# Nanobody design against a T9SS type A sorting domain-containing protein

The target is a T9SS type A sorting domain-containing protein from Bacteroidota.

Target sequence: MVKLKDKDKEEKARIDLEAVPNPTEYFTNVIVSFDYSKGTATLYDLSGRTISRTEIKGEKTIPVDLTNLPTGIYVVEIKTDTETGGVKVIKK

Starting nanobody, numbered sequentially: QVQLQESGGGLVQAGGSLRLSCAASGSTSRIAFMGWYRQAPGKEREQVAGINIFGGAIYADSVKGRFTISRDNDTVYLQMNSLKPEDTAVYYCAASYLVFAHSEGEYDYWGQGTQVTVSS

Predicted structure:
């Protein structure tokens, strides 16, 4: 169940995002299921290092480039003025 | 509304081990990152370790190789080995909606703290 609220008084549900293709050899498109006006898309490795960060302005399909990264597991965080979510991305 | 309950603090001799636990309760479905801060007397609060729902983990340089963070559902654990007097502090559990939280302002909920004292 997804439950959105105006202030800090109500429960928020976890936002599941999709990334396609996943696994990927080069890039993936992160699909944002909710409306927003501004935010960031941040690619992290599993040690919490920021690999890339891109400002986003309402796009529902956000390309993330993993071309020069080692094979492994990465996480994309979508942080916006309405919701925050994340998705695991597997680099081949 | 999320409540964080810490346990496992206490007094231990240098070289010893201690395991801290933090159980999150309430509306926890949006919590993506949980971790530990500590504050020694006269010092600023500093991040110790944190772990997210995707298996990503961060550690302060001062504890790498000695401390291990782990997670089981809404409970996180901090295994502290090879303890030193410098590890003496109040340890605070904290939780965030972010995938990684790197600074105090990025955490949404805080526990009340548990004292760890390492005697020489």
């Amino acid at each position: 169940m997804v439950k959105l609220k105006d202030k800090d008084k109500e429960e928020k549900a976890r936002i599941d995002l999709e990334a396609v293709p996943n696994p990927t050899e080069y890039f993936t498109n992160v699909i944002v299921s909710f409306d927003y006006s501004k935010g960031t898309a941040t690619l992290y490795d599993l040690s919490g290092r920021t690999i890339s960060r891109t400002e986003i302005k309402g796009e529902k399909t956000i390309p993330v480039d993993l071309t020069n990264l080692p094979t492994g597991i990465y996480v994309v965080e979508i942080k916006t003025d309405t919701e925050t979510g994340g998705v695991k991305v597997i680099k081949k | 509304q999320v409540q964080l309950q810490e346990s496992g603090g206490g007094l231990v001799q240098a070289g010893g081990s201690l395991r801290l636990s933090c159980a999150a309760s309430g509306s926890t479905s949006r919590i993506a990152f949980m971790g530990w801060y500590r504050q020694a007397p006269g010092k600023e609060r500093e991040q110790v370790a944190g772990i997210n729902i995707f298996g990503g983990a961060i550690y302060a340089d001062s504890v790498k190789g000695r401390f291990t963070i782990s997670r089981d559902n809404d409970t996180v654990y901090l295994q502290m080995n090879s303890l030193k007097p410098e590890d003496t502090a109040v340890y605070y559990c904290a939780a965030s909606y972010l995938v990684f939280a790197h600074s105090e302002g990025e955490y949404d909920y805080w526990g009340q703290g548990t004292q760890v004292t390492v005697s020489s």

All structures here, and all verdicts on binding, are computed rather than measured.

## The binder's CDR1 and CDR3 loops

Trial 1. Binder R30 touches target K12 and A13 and forms a salt bridge with E83, while binder L98 rests against target K79. What follows from R to N at position 30 and L to Y at position 98?

Prediction: The variant ranks far lower. N30 hydrogen-bonds through backbone to target R14, and Y98 reaches target T84. Losing the E83 bridge and some of binder F100's packing may outweigh the gains.

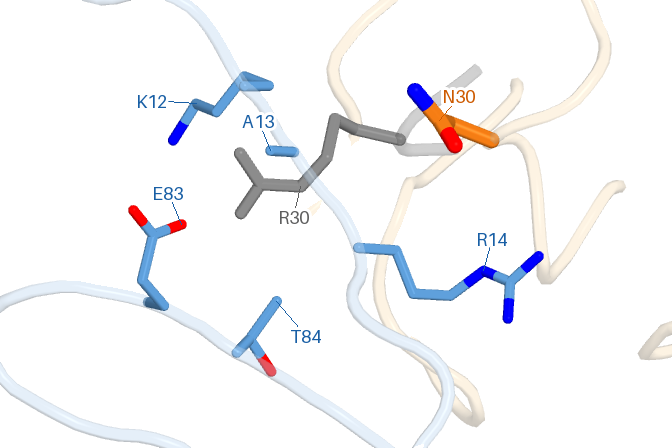
R to N at position 30 near target K12, A13 and E83, with the old side chain gray, the new one orange and target residues blue. Dashes in these pictures mark polar contacts in a single prediction; the discussion ignores those that don't recur across predictions.

Trial 2. Binder R30 pairs with target E83, and binder Y97 grazes target T84. How do R to P at position 30 and Y to V at position 97 fare?

Prediction: They come out far behind, with no reliable pose. Proline removes the charge and restricts the backbone, which may unsettle CDR1.

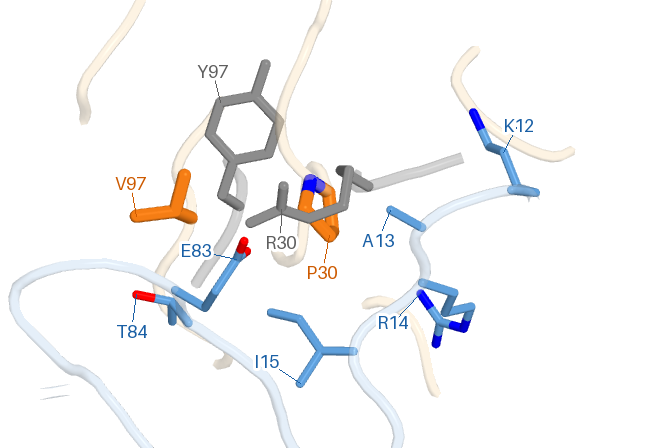
R to P at position 30 and Y to V at 97, near target K12, E83 and T84.

Trial 3. In CDR3, V99 sits against target V75 and E77, and F100 covers target Y44 and L46 to G48. What about V to I at position 99 with F to H at position 100?

Prediction: Binding is much less likely, and the model cannot place the nanobody with confidence. Histidine's smaller, more polar ring may cover this patch poorly.

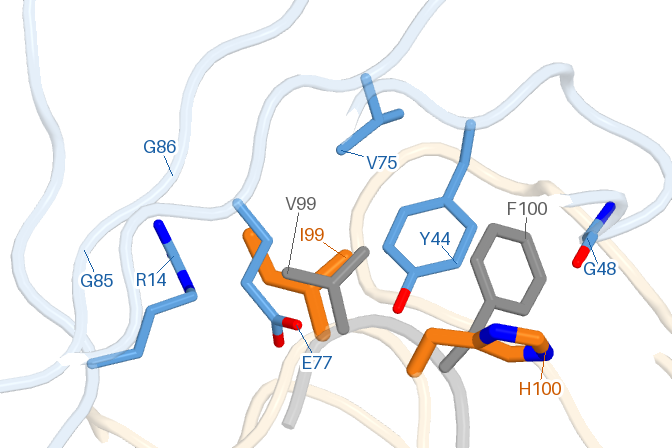
V to I at position 99 and F to H at 100, near target Y44, V75 and E77.

Trial 4. Binder Y97 skims target T84, while binder H102 touches target Y44 and hydrogen-bonds to the G48 backbone. Where do Y to I at position 97 and H to R at position 102 rank?

Prediction: Higher, so this becomes the current lead. I97 still skims T84, and R102 keeps the G48 bond but leaves Y44. The contacts do not explain the gain.

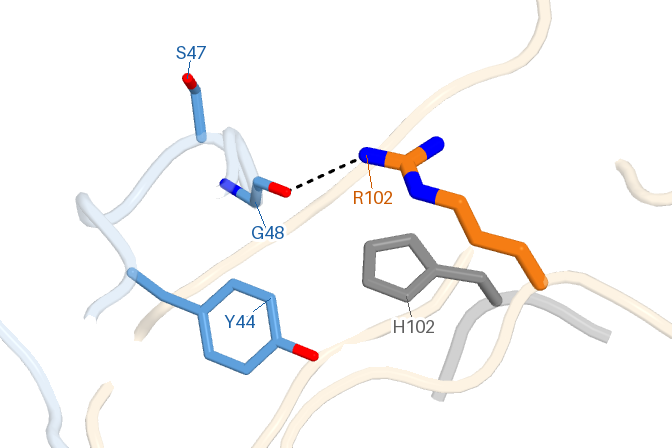
H to R at position 102, beside target Y44, S47 and G48.

Trial 5. In CDR1, S29 has a backbone hydrogen bond with target R14, which I31 only brushes. What happens with S to F at position 29 and I to L at position 31?

Prediction: The pair is predicted to weaken binding greatly. F29 meets target A13, L31 finds no lasting partner, and binder R30 loses target E83. The pose shifts, perhaps to accommodate the bulky ring.

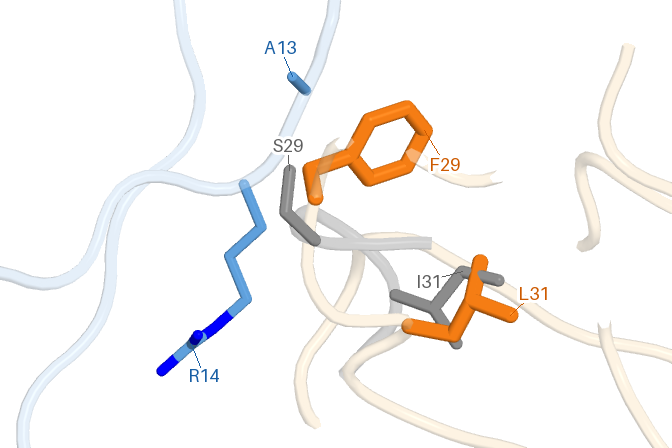
S to F at position 29 and I to L at 31, near target A13 and R14, with the old binder overlaid on the new pose.

## CDR3 and the CDR2 contacts

Trial 6. Binder I97 lightly touches target T84, and binder V99 lies against target V75 and E77. What is the effect of I to L at position 97 and V to L at position 99?

Prediction: The design ranks far worse and lacks a dependable pose. Both side chains remain hydrophobic but branch farther from the backbone, so shape may be the difficulty.

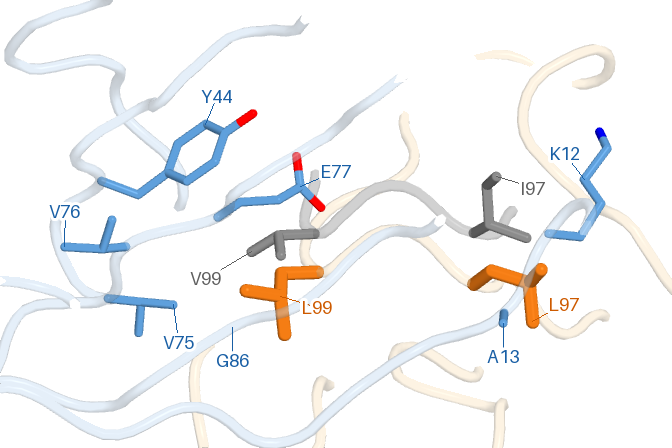
I to L at position 97 and V to L at 99, near target K12, V75 and E77.

Trial 7. I58 in CDR2 brushes target S47 and G48, while binder V99 contacts target V75 and E77. How does the model judge I to H at position 58 with V to G at position 99?

Prediction: Much less likely to bind, with its placement uncertain. Glycine probably leaves a gap against V75 and loosens the loop.

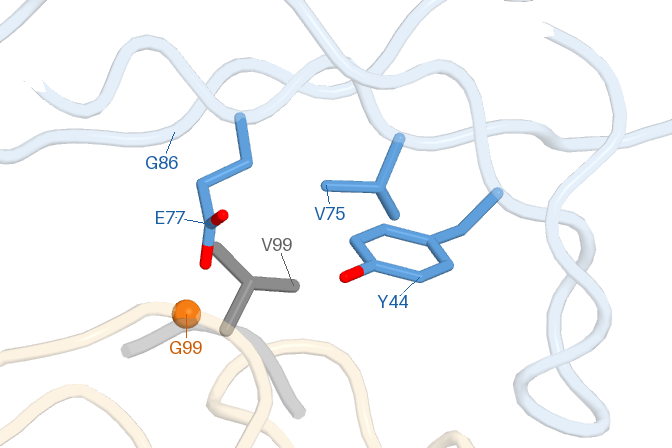
V to G at position 99, overlaid on the earlier pose near target V75 and E77.

Trial 8. Binder R30 bridges to target E83, and binder F100 lies over target Y44, S47 and G48. What comes of R to V at position 30 and F to W at position 100?

Prediction: The variant falls far behind, and no trustworthy pose emerges. Valine cannot form the salt bridge, and tryptophan may be too large for the patch.

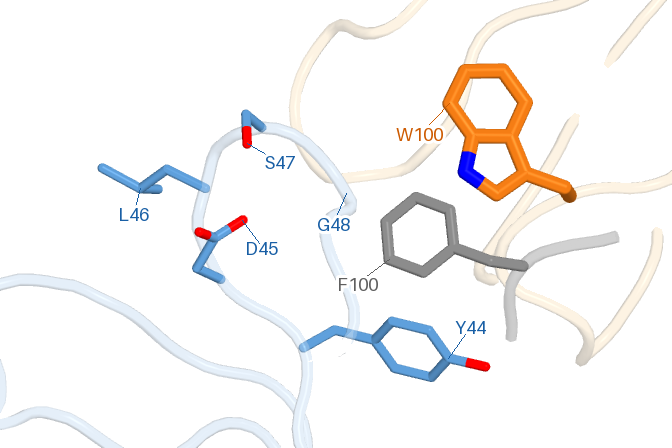
F to W at position 100, beside target Y44 through G48.

Trial 9. G56 in CDR2 grazes target L46, and binder R102 hydrogen-bonds to the target's G48 backbone. How do G to T at position 56 and R to K at position 102 compare with the current lead?

Prediction: They rank much lower, without a settled pose. Threonine may strain a turn suited to glycine, or lysine may not reproduce arginine's hydrogen-bond geometry.

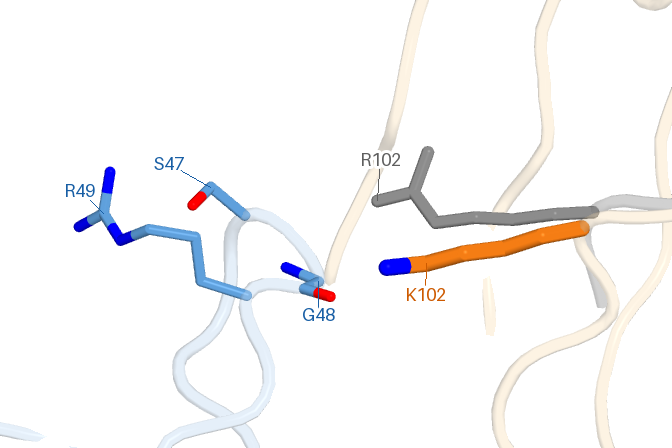
R to K at position 102, overlaid on the earlier pose near target S47, G48 and R49.

Trial 10. A32 in CDR1 has no consistent target contact, and I53 in CDR2 just reaches target R14. What results from A to G at position 32 and I to E at position 53?

Prediction: This pair comes out ahead and becomes the current lead. Neither new residue holds a steady contact, though binder V99 gains target Y44. A negative charge near R14 might help, but the cause is unclear.

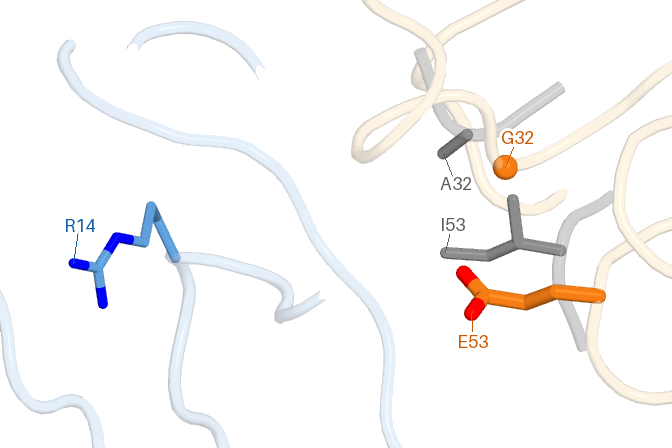
A to G at position 32 and I to E at 53, with target R14.

## CDR1 and the target's E11 to D16 loop

Trial 11. Binder T28 and I31 make no lasting target contact in the current lead. What changes with T to I at position 28 and I to R at position 31?

Prediction: The replacements are predicted to strengthen binding, and both are carried forward. R31 forms a salt bridge with target D16. The I28 backbone hydrogen-bonds to target E11, which binder V2 and S27 also engage. These links plausibly secure CDR1 along the acidic residues of this loop.

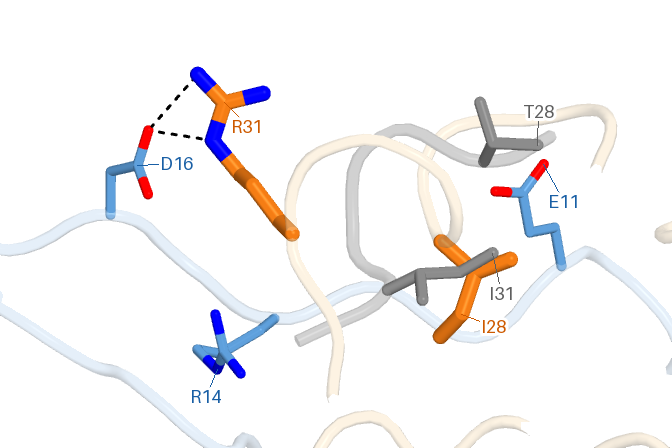
T to I at position 28 and I to R at 31, near target E11 and D16, with the old binder overlaid on the new pose.

Trial 12. Binder R31 pairs with target D16, and binder V99 nestles against target Y44, V75 and E77. How do R to L at position 31 and V to I at position 99 perform?

Prediction: They rank far worse. I99 keeps valine's contacts and adds target R14, but L31 lets go of D16, which binder R30 takes up. Binder I97 and L98 lose their backbone bonds to R14, a possible source of the drop.

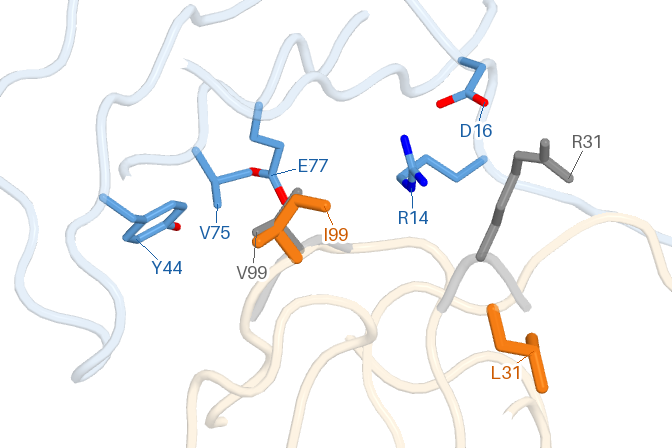
R to L at position 31 and V to I at 99, near target R14, D16 and V75.

## The target's strands and flanking loops

Trial 13. Binder V99 meets target Y44, V75 and E77, while binder R102 bonds to target G48. What is expected of V to Y at position 99 and R to F at position 102?

Prediction: The design ranks lower. Y99 leaves Y44 to F102 and extends to target V87, hydrogen-bonding to its backbone. Losing the G48 bond and binder L98's bond to target R14 may cost more than the wider contact gains.

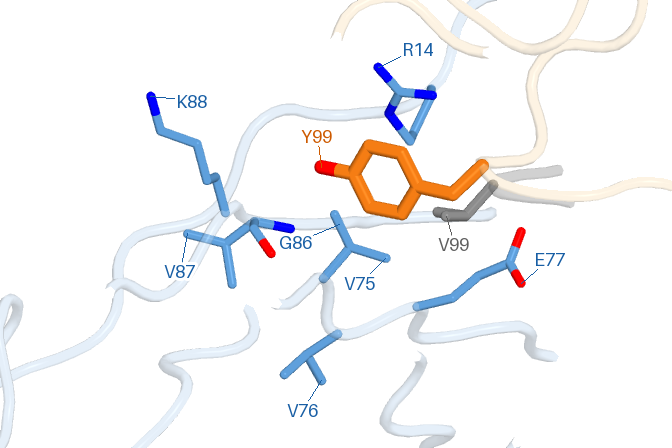
V to Y at position 99, among target R14, V75, E77 and V87.

Trial 14. Binder L98 touches target K79 and bonds through backbone to R14, while binder V99 rests on target Y44, V75 and E77. What about L to I at position 98 and V to N at position 99?

Prediction: Binding becomes far less likely by the model, which finds no convincing pose. Polar asparagine probably suits the hydrophobic surface of V75 poorly.

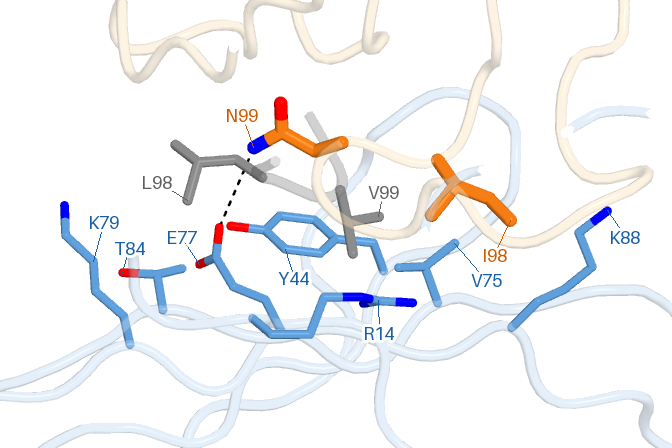
L to I at position 98 and V to N at 99, near target V75, E77 and K79.

Trial 15. Binder I97 contacts target K12, A13, R14 and T84, and binder V99 touches target Y44, V75 and E77. Where do I to Y at position 97 and V to F at position 99 land?

Prediction: Far behind. Y97 hydrogen-bonds to the target's K12 backbone but leaves T84, while F99 reaches target V87 but leaves Y44. Binder L98 loses its R14 bond, suggesting that the rings displace CDR3.

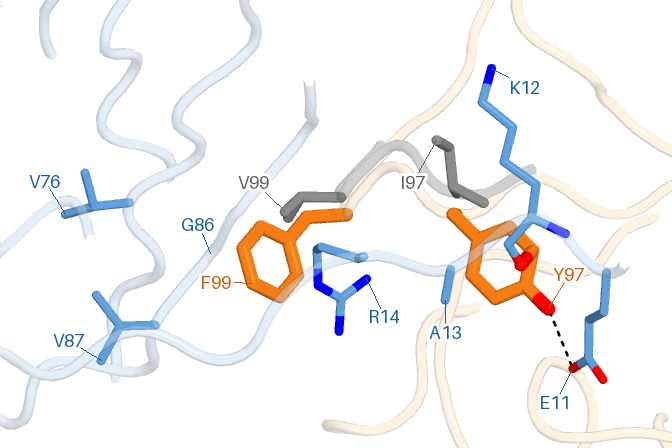
I to Y at position 97 and V to F at 99, near target K12, R14 and V87.

Trial 16. Binder S27 hydrogen-bonds to target E11, and binder R102 to the target's G48 backbone. What follows from S to N at position 27 and R to D at position 102?

Prediction: A large weakening of binding is expected. Neither new residue keeps a stable contact. Asparagine may not fit where serine does, and aspartate is short and cannot normally donate a hydrogen bond.

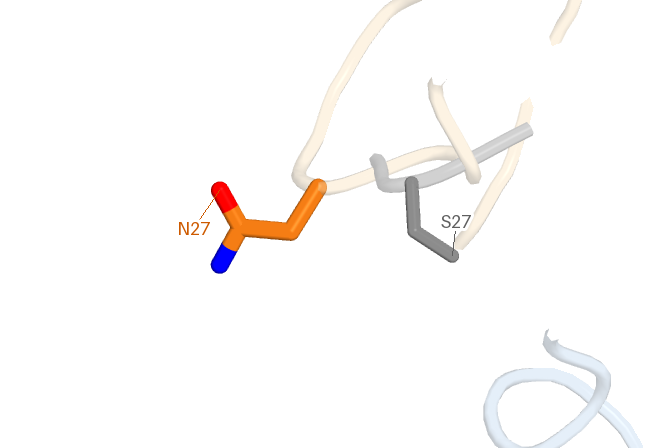
S to N at position 27, with the old binder overlaid on the new pose and no target residue close enough to draw.

## The whole interface

The best design comes from trial 11, includes the replacements from trials 4 and 10, and ranks far above the start, with a confidently predicted interface.

Final sequence: QVQLQESGGGLVQAGGSLRLSCAASGSISRRGFMGWYRQAPGKEREQVAGINEFGGAIYADSVKGRFTISRDNDTVYLQMNSLKPEDTAVYYCAASILVFARSEGEYDYWGQGTQVTVSS

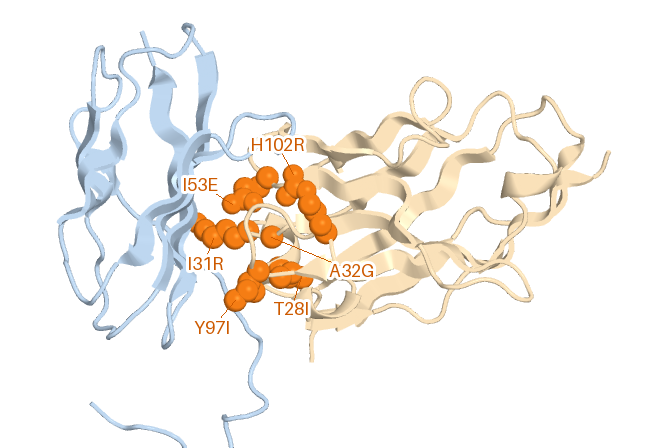
The final complex, with the target pale blue, the binder pale orange and side chains that differ from the start as orange spheres.

Every trial pairs replacements, so preferences at single positions are inferences. The predictions favor a hydrophobic binder core: compact V99 against target Y44, V75 and E77, aromatic F100 over target Y44 and L46 to G48, and F54 against target V75, V87 and K88. Alongside it, binder I97 and L98 make backbone bonds to target R14, A57 bonds to the target's L46 backbone, and R102 to that of G48.

Along the target's charged loop, they favor complementary partners: binder S27 and the I28 backbone at E11, R31 at D16, D108 at K12, and E53, which in the final model bridges to R14 despite lying near D16.

They disfavor replacing binder V99, whether with a larger, smaller or polar residue, and giving up R30, F100 or R102. Added bulk or contact area does not appear to help when it costs the backbone bonds to target R14.